Client: What is the target?

Consultant: A starvation-inducible DNA-binding protein from Chitinophagaceae. Its site combines a loop with charged helical surfaces.

Client: The target sequence is MTTMTAKATTEKHKEMKANIGISEKNLQAVALELNKCLADLMVLYTKTRNYHWNIEGSNFMEMHKFYENQYEELAEAIDAMAERIRALGHYAEGRLSDFLKLTSLVEQEYTNDQQVQLGHLLDDHETIIRNLRRLIDELDEKYKDKGTSDFLTGLLTSHEKTAWMIRSYLK

My 75-residue minibinder starts as MSFIERLFSSMPVFRKNPDDRRVRQLLRYAVQSWDVHGGDPEALIEALRRRVAAEGPDSPLARIVEALAAELLRR

Here is the predicted structure of the unmutated complex.
């Protein structure tokens, strides 16, 4: 049903394709890569909320607030990412099962321990940082999409700042 | 012990540094990805290669992924 309906709709009422100076082949490839980024952000957001809910210990209020600030920033980044995909003429993924298939991040066992939580989040932020750095180069060189490259560069530096703050708690 | 965990444990390249934090997280990701992709070897291999792509092809993590890929395709 869904596949046949989507095909018939495409053939009968063609979707408005973006005419923004990037080939449709490249727009499709970039959209796929951004959906992988979106999946990573969604998983990180969910893990950060989990740790916000479940943190215990002597630094409870500080960590509770730190995690809150982090997932609020992630919520804004998530929306910006999805809207960037839409601006390129493609749909953003929106189902949790699809995010789990696309993500590079791991969901560990539950923990209420500050050091363990921060260690997991540091691994996640650093994974995203490495992925973004590589993707930024590909956007510049392979896909010729400097607009998306610039967008991801802002996200990259934001994640680098967060990783530094987390490392400071782990010393 | 899961199928993926046994497979990792059987590989010499994994046994060199089994307590390394990044190696352990790769194993956890592999177990998760195997489940999420319904036990599809090709989907797992693609997911693992994506996760370690920024490490470079000669990195310890990339070598573990390729050894696992070889074992999965052999079976």
């Amino acid at each position: 049903m869904t596949t046949m309906t989507a095909k018939a709709t495409t053939e009968k009422h063609k979707e408005m394709k973006a005419n923004i100076g990037i080939s449709e082949k490249n727009l499709q490839a970039v959209a796929l890569e951004l959906n992988k980024c979106l999946a990573d952000l969604m998983v990180l957001y969910t893990k950060t909320r989990n740790y916000h809910w479940n943190i215990e210990g002597s630094n409870f209020m500080e960590m509770h607030k730190f995690y809150e600030n982090q997932y609020e920033e992630l919520a804004e980044a998530i929306d910006a990412m999805a809207e960037r995909i839409r601006a390129l003429g493609h749909y953003a993924e929106g189902r949790l099962s699809d995010f789990l298939k696309l993500t590079s991040l791991v969901e560990q066992e539950y923990t209420n321990d500050q050091q363990v939580q921060l260690g997991h989040l540091l691994d996640d932020h650093e994974t995203i940082i490495r992925n973004l750095r590589r993707l930024i180069d590909e956007l510049d060189e392979k896909y010729k999409d400097k607009g998306t490259s610039d967008f991801l560069t802002g996200l990259l530096t934001s994640h680098e700042k967060t990783a530094w703050m987390i490392r400071s708690y782990l010393k | 012990m899961s199928f993926i965990e046994r497979l990792f444990s059987s590989m010499p390249v994994f046994r060199k540094n089994p307590d390394d934090r990044r190696v352990r997280q790769l194993l956890r990701y592999a177990v998760q990805s195997w489940d999420v992709h319904g036990g599809d070897p090709e989907a797992l291999i693609e997911a693992l290669r994506r996760r370690v792509a920024a490490e470079g092809p000669d990195s310890p993590l990339a070598r573990i992924v390729e050894a696992l890929a070889a074992e999965l395709l052999r079976r």

Consultant: All structures and binding effects here are computed predictions, not measurements. Binder helices 3 and 4 face the target's T103–Q108 loop and nearby helices.

Client: What does A30G do?

Consultant: Binder A30, in helix 3, has no stable target contact. Predicted binding is essentially unchanged, and glycine makes no contact either.

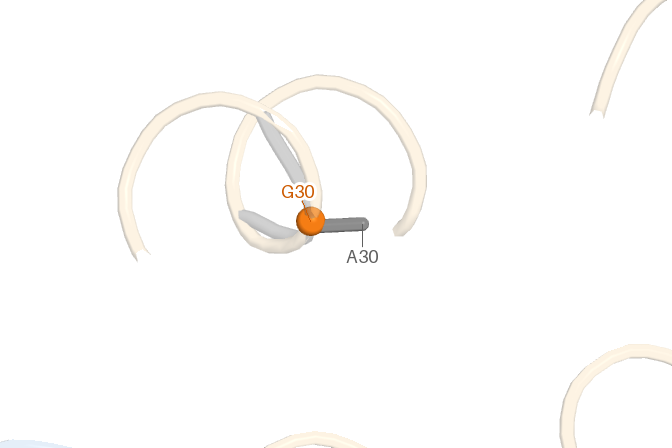
A30G, with no target residue near enough to draw; close-ups show old side chains gray, new ones orange and target residues blue. Only one of the repeated predictions is pictured each time, with dashes for its possible hydrogen bonds; only those that persist from model to model count as bonds in the text.

Client: And Q25Y/Y29A/R50Y/A54G?

Consultant: In helix 3, Q25 hydrogen-bonds to target Q108, while Y29 bonds to the T103 backbone and covers S104–V106. In helix 4, R50 pairs with target D40, bonds to L102 and S104 and lies against K36; A54 touches R130. Predicted binding is reduced. The new tyrosines meet target D123, K36 and S104, but A29 and G54 only graze the surface. Losing the Y29 ring is a plausible cause, though not isolated.

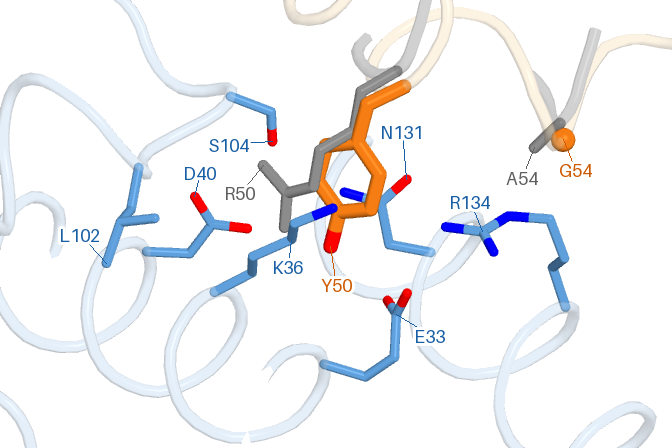
R50Y and A54G near target K36, D40, S104 and R134.

Client: What about R21H?

Consultant: R21, in helix 3, forms a salt bridge with target D123. Predicted binding stays about level. Histidine hardly reaches D123, so the bridge seems dispensable here.

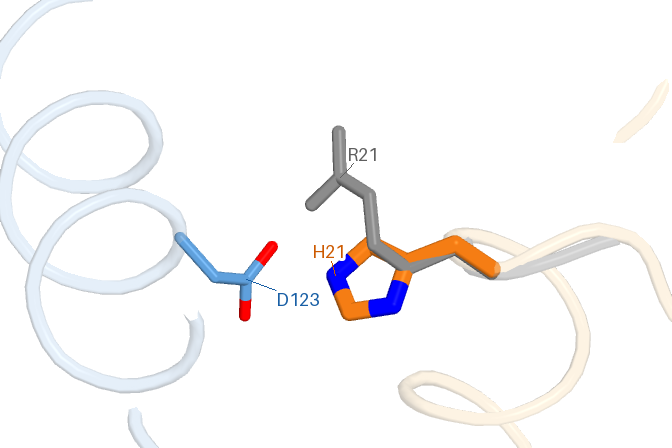
R21H beside target D123.

Client: How does R50G/R51L/E55R fare?

Consultant: Besides R50's contacts, helix 4 supplies an R51 hydrogen bond to the target's S104 backbone and an E55 salt bridge to R130. Predicted binding is sharply reduced, and no reliable pose emerges. Removing these polar partners while facing R130 with another positive charge could explain it.

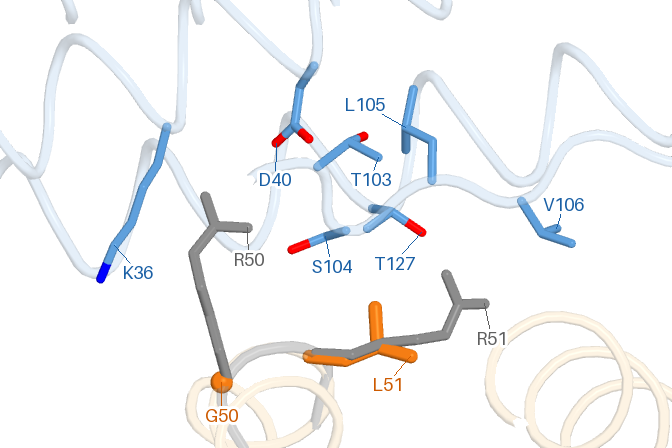
R50G and R51L, overlaid on the earlier pose, near target K36, D40 and S104.

Client: And R51M alone?

Consultant: It replaces the arginine bonded to target S104. The mutant is inferior by the computed score. Methionine only brushes S104, and the binder's Q25–Q108 bond and Y29–L105 contact disappear, suggesting a looser hold on the loop in this setting.

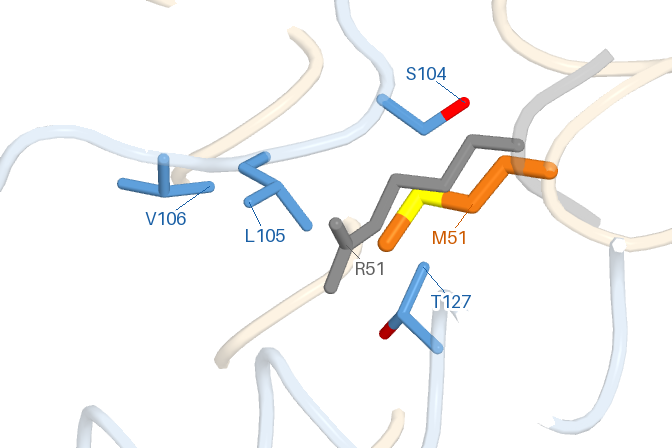
R51M near target S104–V106 and T127.

Client: What happens with Q25Y/R28E/R50Y?

Consultant: Q25 bonds to target Q108, R28 in helix 3 skims V106 and Q108, and R50 pairs with D40 beside K36. Predicted binding is improved, making this the current lead. Y25 bonds to the target's G119 backbone and rests on H120 and D123, Y50 meets K36 and S104, and E28 stays peripheral. Binder R21 loses its bridge. Broader packing and less repulsion from K36 may help, but the substitutions aren't separated.

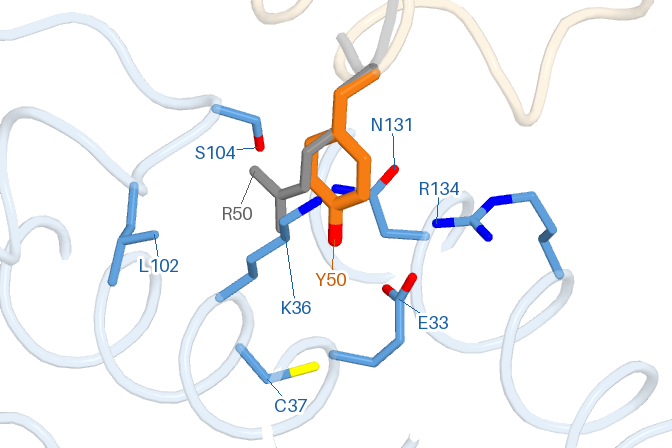
R50Y among target E33, K36, S104 and R134.

Client: From there, Y25H/Q32M/Y50F/E55A?

Consultant: Y25 and Y50 sit as just described, Q32 in helix 3 bonds to the target's L105 and E107 backbone, and E55 pairs with R130. Predicted binding is greatly reduced. H25 bonds to D123 and F50 keeps its packing, but M32 merely touches V106 and A55 loses contact. The lost polar anchors probably contribute.

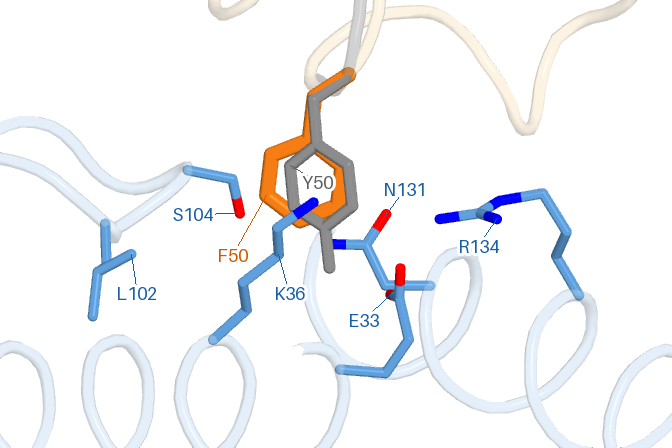
Y50F near target E33, K36, S104 and R134.

Client: What about R21W/V36Y/H37Y/A53Y?

Consultant: R21 now lacks a steady partner. V36 touches target L100 and K101, H37 touches K101, and A53 touches R134. By the computed score this is far inferior, with no trustworthy pose. The larger rings may crowd the interface, but that is uncertain.

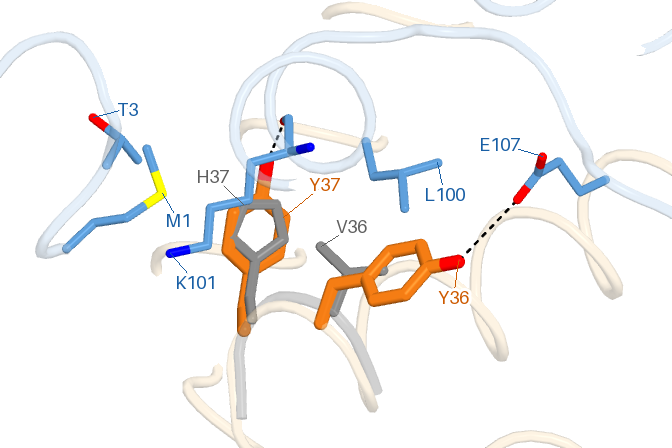
V36Y and H37Y near target L100, K101 and E107.

Client: And Y25Q/H37N/Y50R/A54G?

Consultant: Y25 contacts target G119, H120 and D123; H37 contacts K101; Y50, K36 and S104; A54, R130 and R134. Predicted binding is reduced. Q25 bonds to D123, N37 and G54 make only glancing contact, and R50 puts positive charge beside K36 again. Losing aromatic surface may be the cost.

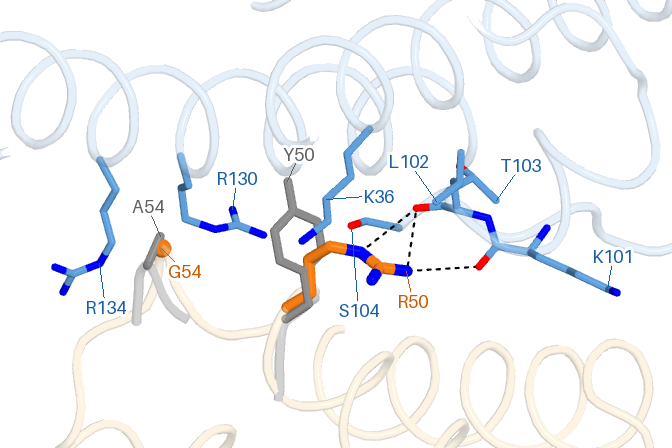
Y50R and A54G near target K36, L102, R130 and R134.

Client: What does A54G do by itself?

Consultant: It removes the methyl resting on target R130 and R134. Predicted binding is improved, and this becomes the current lead. Glycine scarcely touches them, but binder Y50 gains a bond to D40 and contact with T103, while E55 settles against R130. Helix 4 may seat better, so G54 probably wasn't the liability in the earlier combinations.

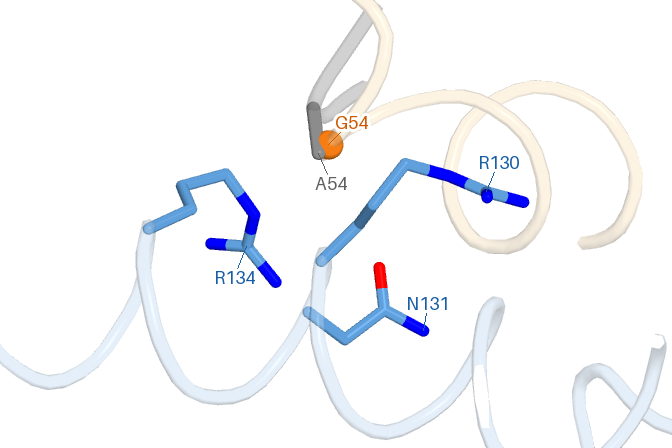
A54G beside target R130, N131 and R134.

Client: How about P18R/A30G/E55D?

Consultant: Neither P18, in a binder loop, nor A30 holds the target; E55 pairs with R130. The mutant is superior by the computed score and becomes the current lead. The shorter D55 keeps the salt bridge, R18 and G30 remain out of contact, and Y25 gains bonds to target H120. Which substitution helps is unresolved.

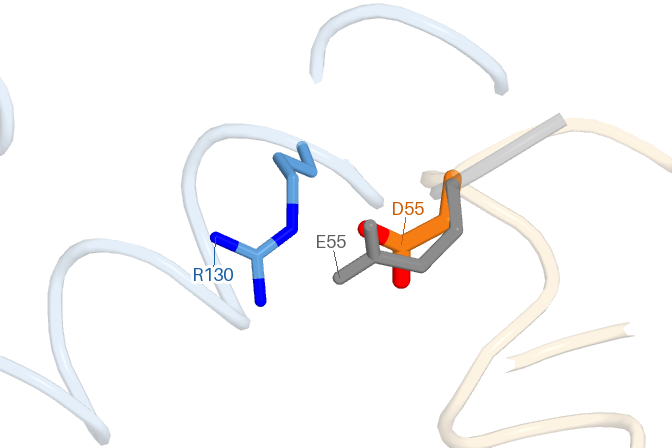
E55D beside target R130.

Client: And R6E?

Consultant: R6, in helix 1, has no lasting target contact. Predicted binding is virtually unchanged, and glutamate finds no partner either. The current lead stays.

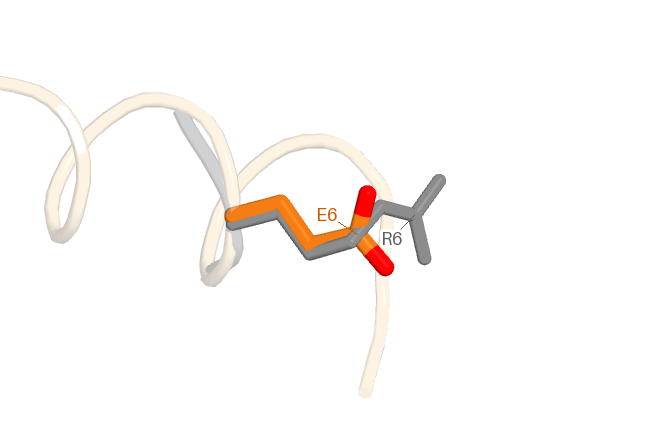
R6E, with no target residue close enough to draw.

Client: What about Y29F/G54E/D55T?

Consultant: Y29 bonds to the target's T103 backbone, G54's backbone now bonds to N131, and D55 pairs with R130. Predicted binding is reduced. F29 lacks the bonding hydroxyl and touches less of the loop, while T55 loses contact. E54 takes over the R130 bridge, apparently without making up for those losses.

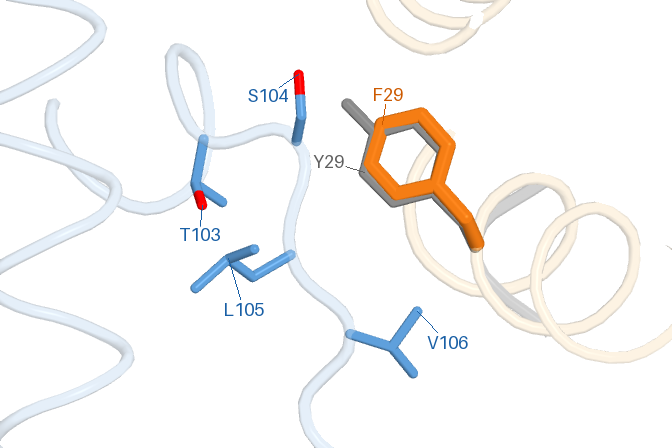
Y29F against target T103–V106.

Client: And R6E/S9E/R51M/L61V?

Consultant: R6 and S9 in helix 1 and L61 in helix 5 make no steady contact. R51 bonds to target S104 and now pairs with D123. Predicted binding is improved, giving a new current lead. Of the four, only M51 contacts the target, at S104. Binder R21 engages G119 and D123, and R22 bonds to T127, while Y25 loses its G119 and H120 bonds. R51M alone fared worse, so its effect may depend on context, or the other substitutions may outweigh it.

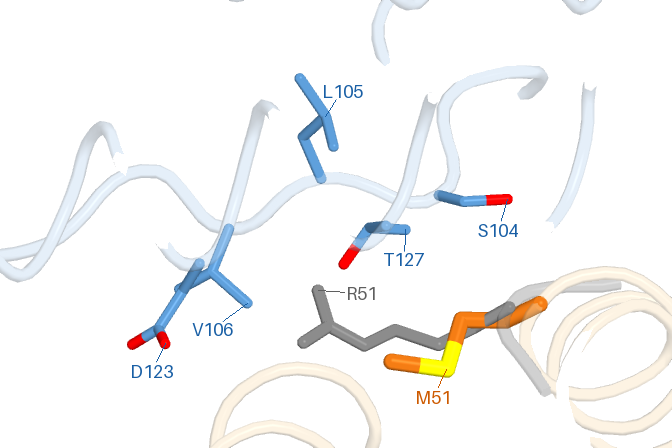
R51M near target S104, D123 and T127.

Client: What does Q32L do?

Consultant: Q32 bonds to the target's L105 and E107 backbone and lies against V106. Predicted binding is reduced. Leucine only grazes V106 and E107 and, like methionine earlier, cannot replace those hydrogen bonds, which likely explains the loss.

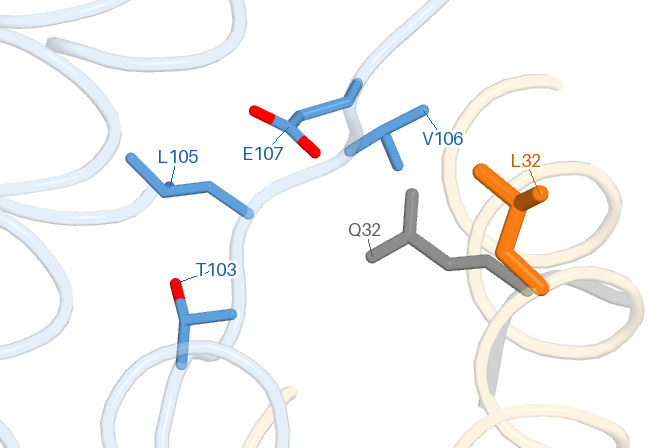
Q32L beside target L105, V106 and E107.

Client: And R21K/Y29F/V36I/M51F?

Consultant: R21 engages target G119 and D123, Y29 bonds to T103, V36 touches L100 and K101, and M51 touches S104. This mutant is inferior by the computed score. I36 and F51 keep similar contacts, but K21 disengages and F29 loses the T103 bond. Binder Y50 also trades E33 and R134 for D40, T103 and S104. The lost bonds are plausible causes, though none is isolated.

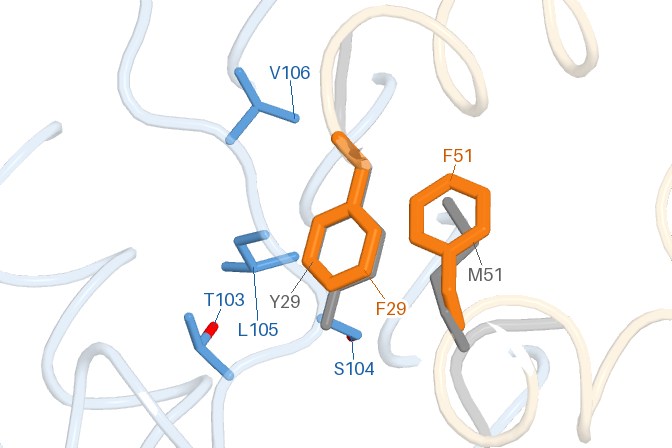
Y29F and M51F near target T103–V106.

Client: Which design is best overall?

Consultant: The one carrying R6E/S9E/P18R/Q25Y/R28E/A30G/R50Y/R51M/A54G/E55D/L61V. Its predicted binding is greatly improved over the start, with a confidently modelled interface.

Its sequence is MSFIEELFESMPVFRKNRDDRRVRYLLEYGVQSWDVHGGDPEALIEALRYMVAGDGPDSPVARIVEALAAELLRR

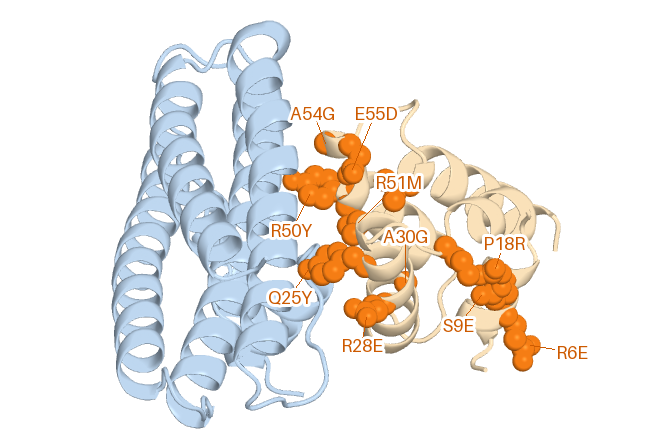
The final complex, with the target pale blue, the binder pale orange and side chains that differ from the start as orange spheres.

Client: So what does this target want?

Consultant: The predictions favor side chains that hydrogen-bond to the exposed backbone of its T103–E107 loop: binder Q32 and, on evidence from combined substitutions, Y29. Around them, they favor tyrosine at 25 against target V106, D123 and D124, and tyrosine at 50 against E33, K36 and R134. Helix 4 does well with glycine at 54 and an acid at 55 facing target R130. Binder V36 and H37 cover L100 and K101, while the preferences at 21 and 51 seem to depend on context.

They disfavor hydrophobic replacements for Q32. More tentatively, avoid removing Y29's hydroxyl, dropping the acid at 55, or crowding 36, 37 and 53 with large rings.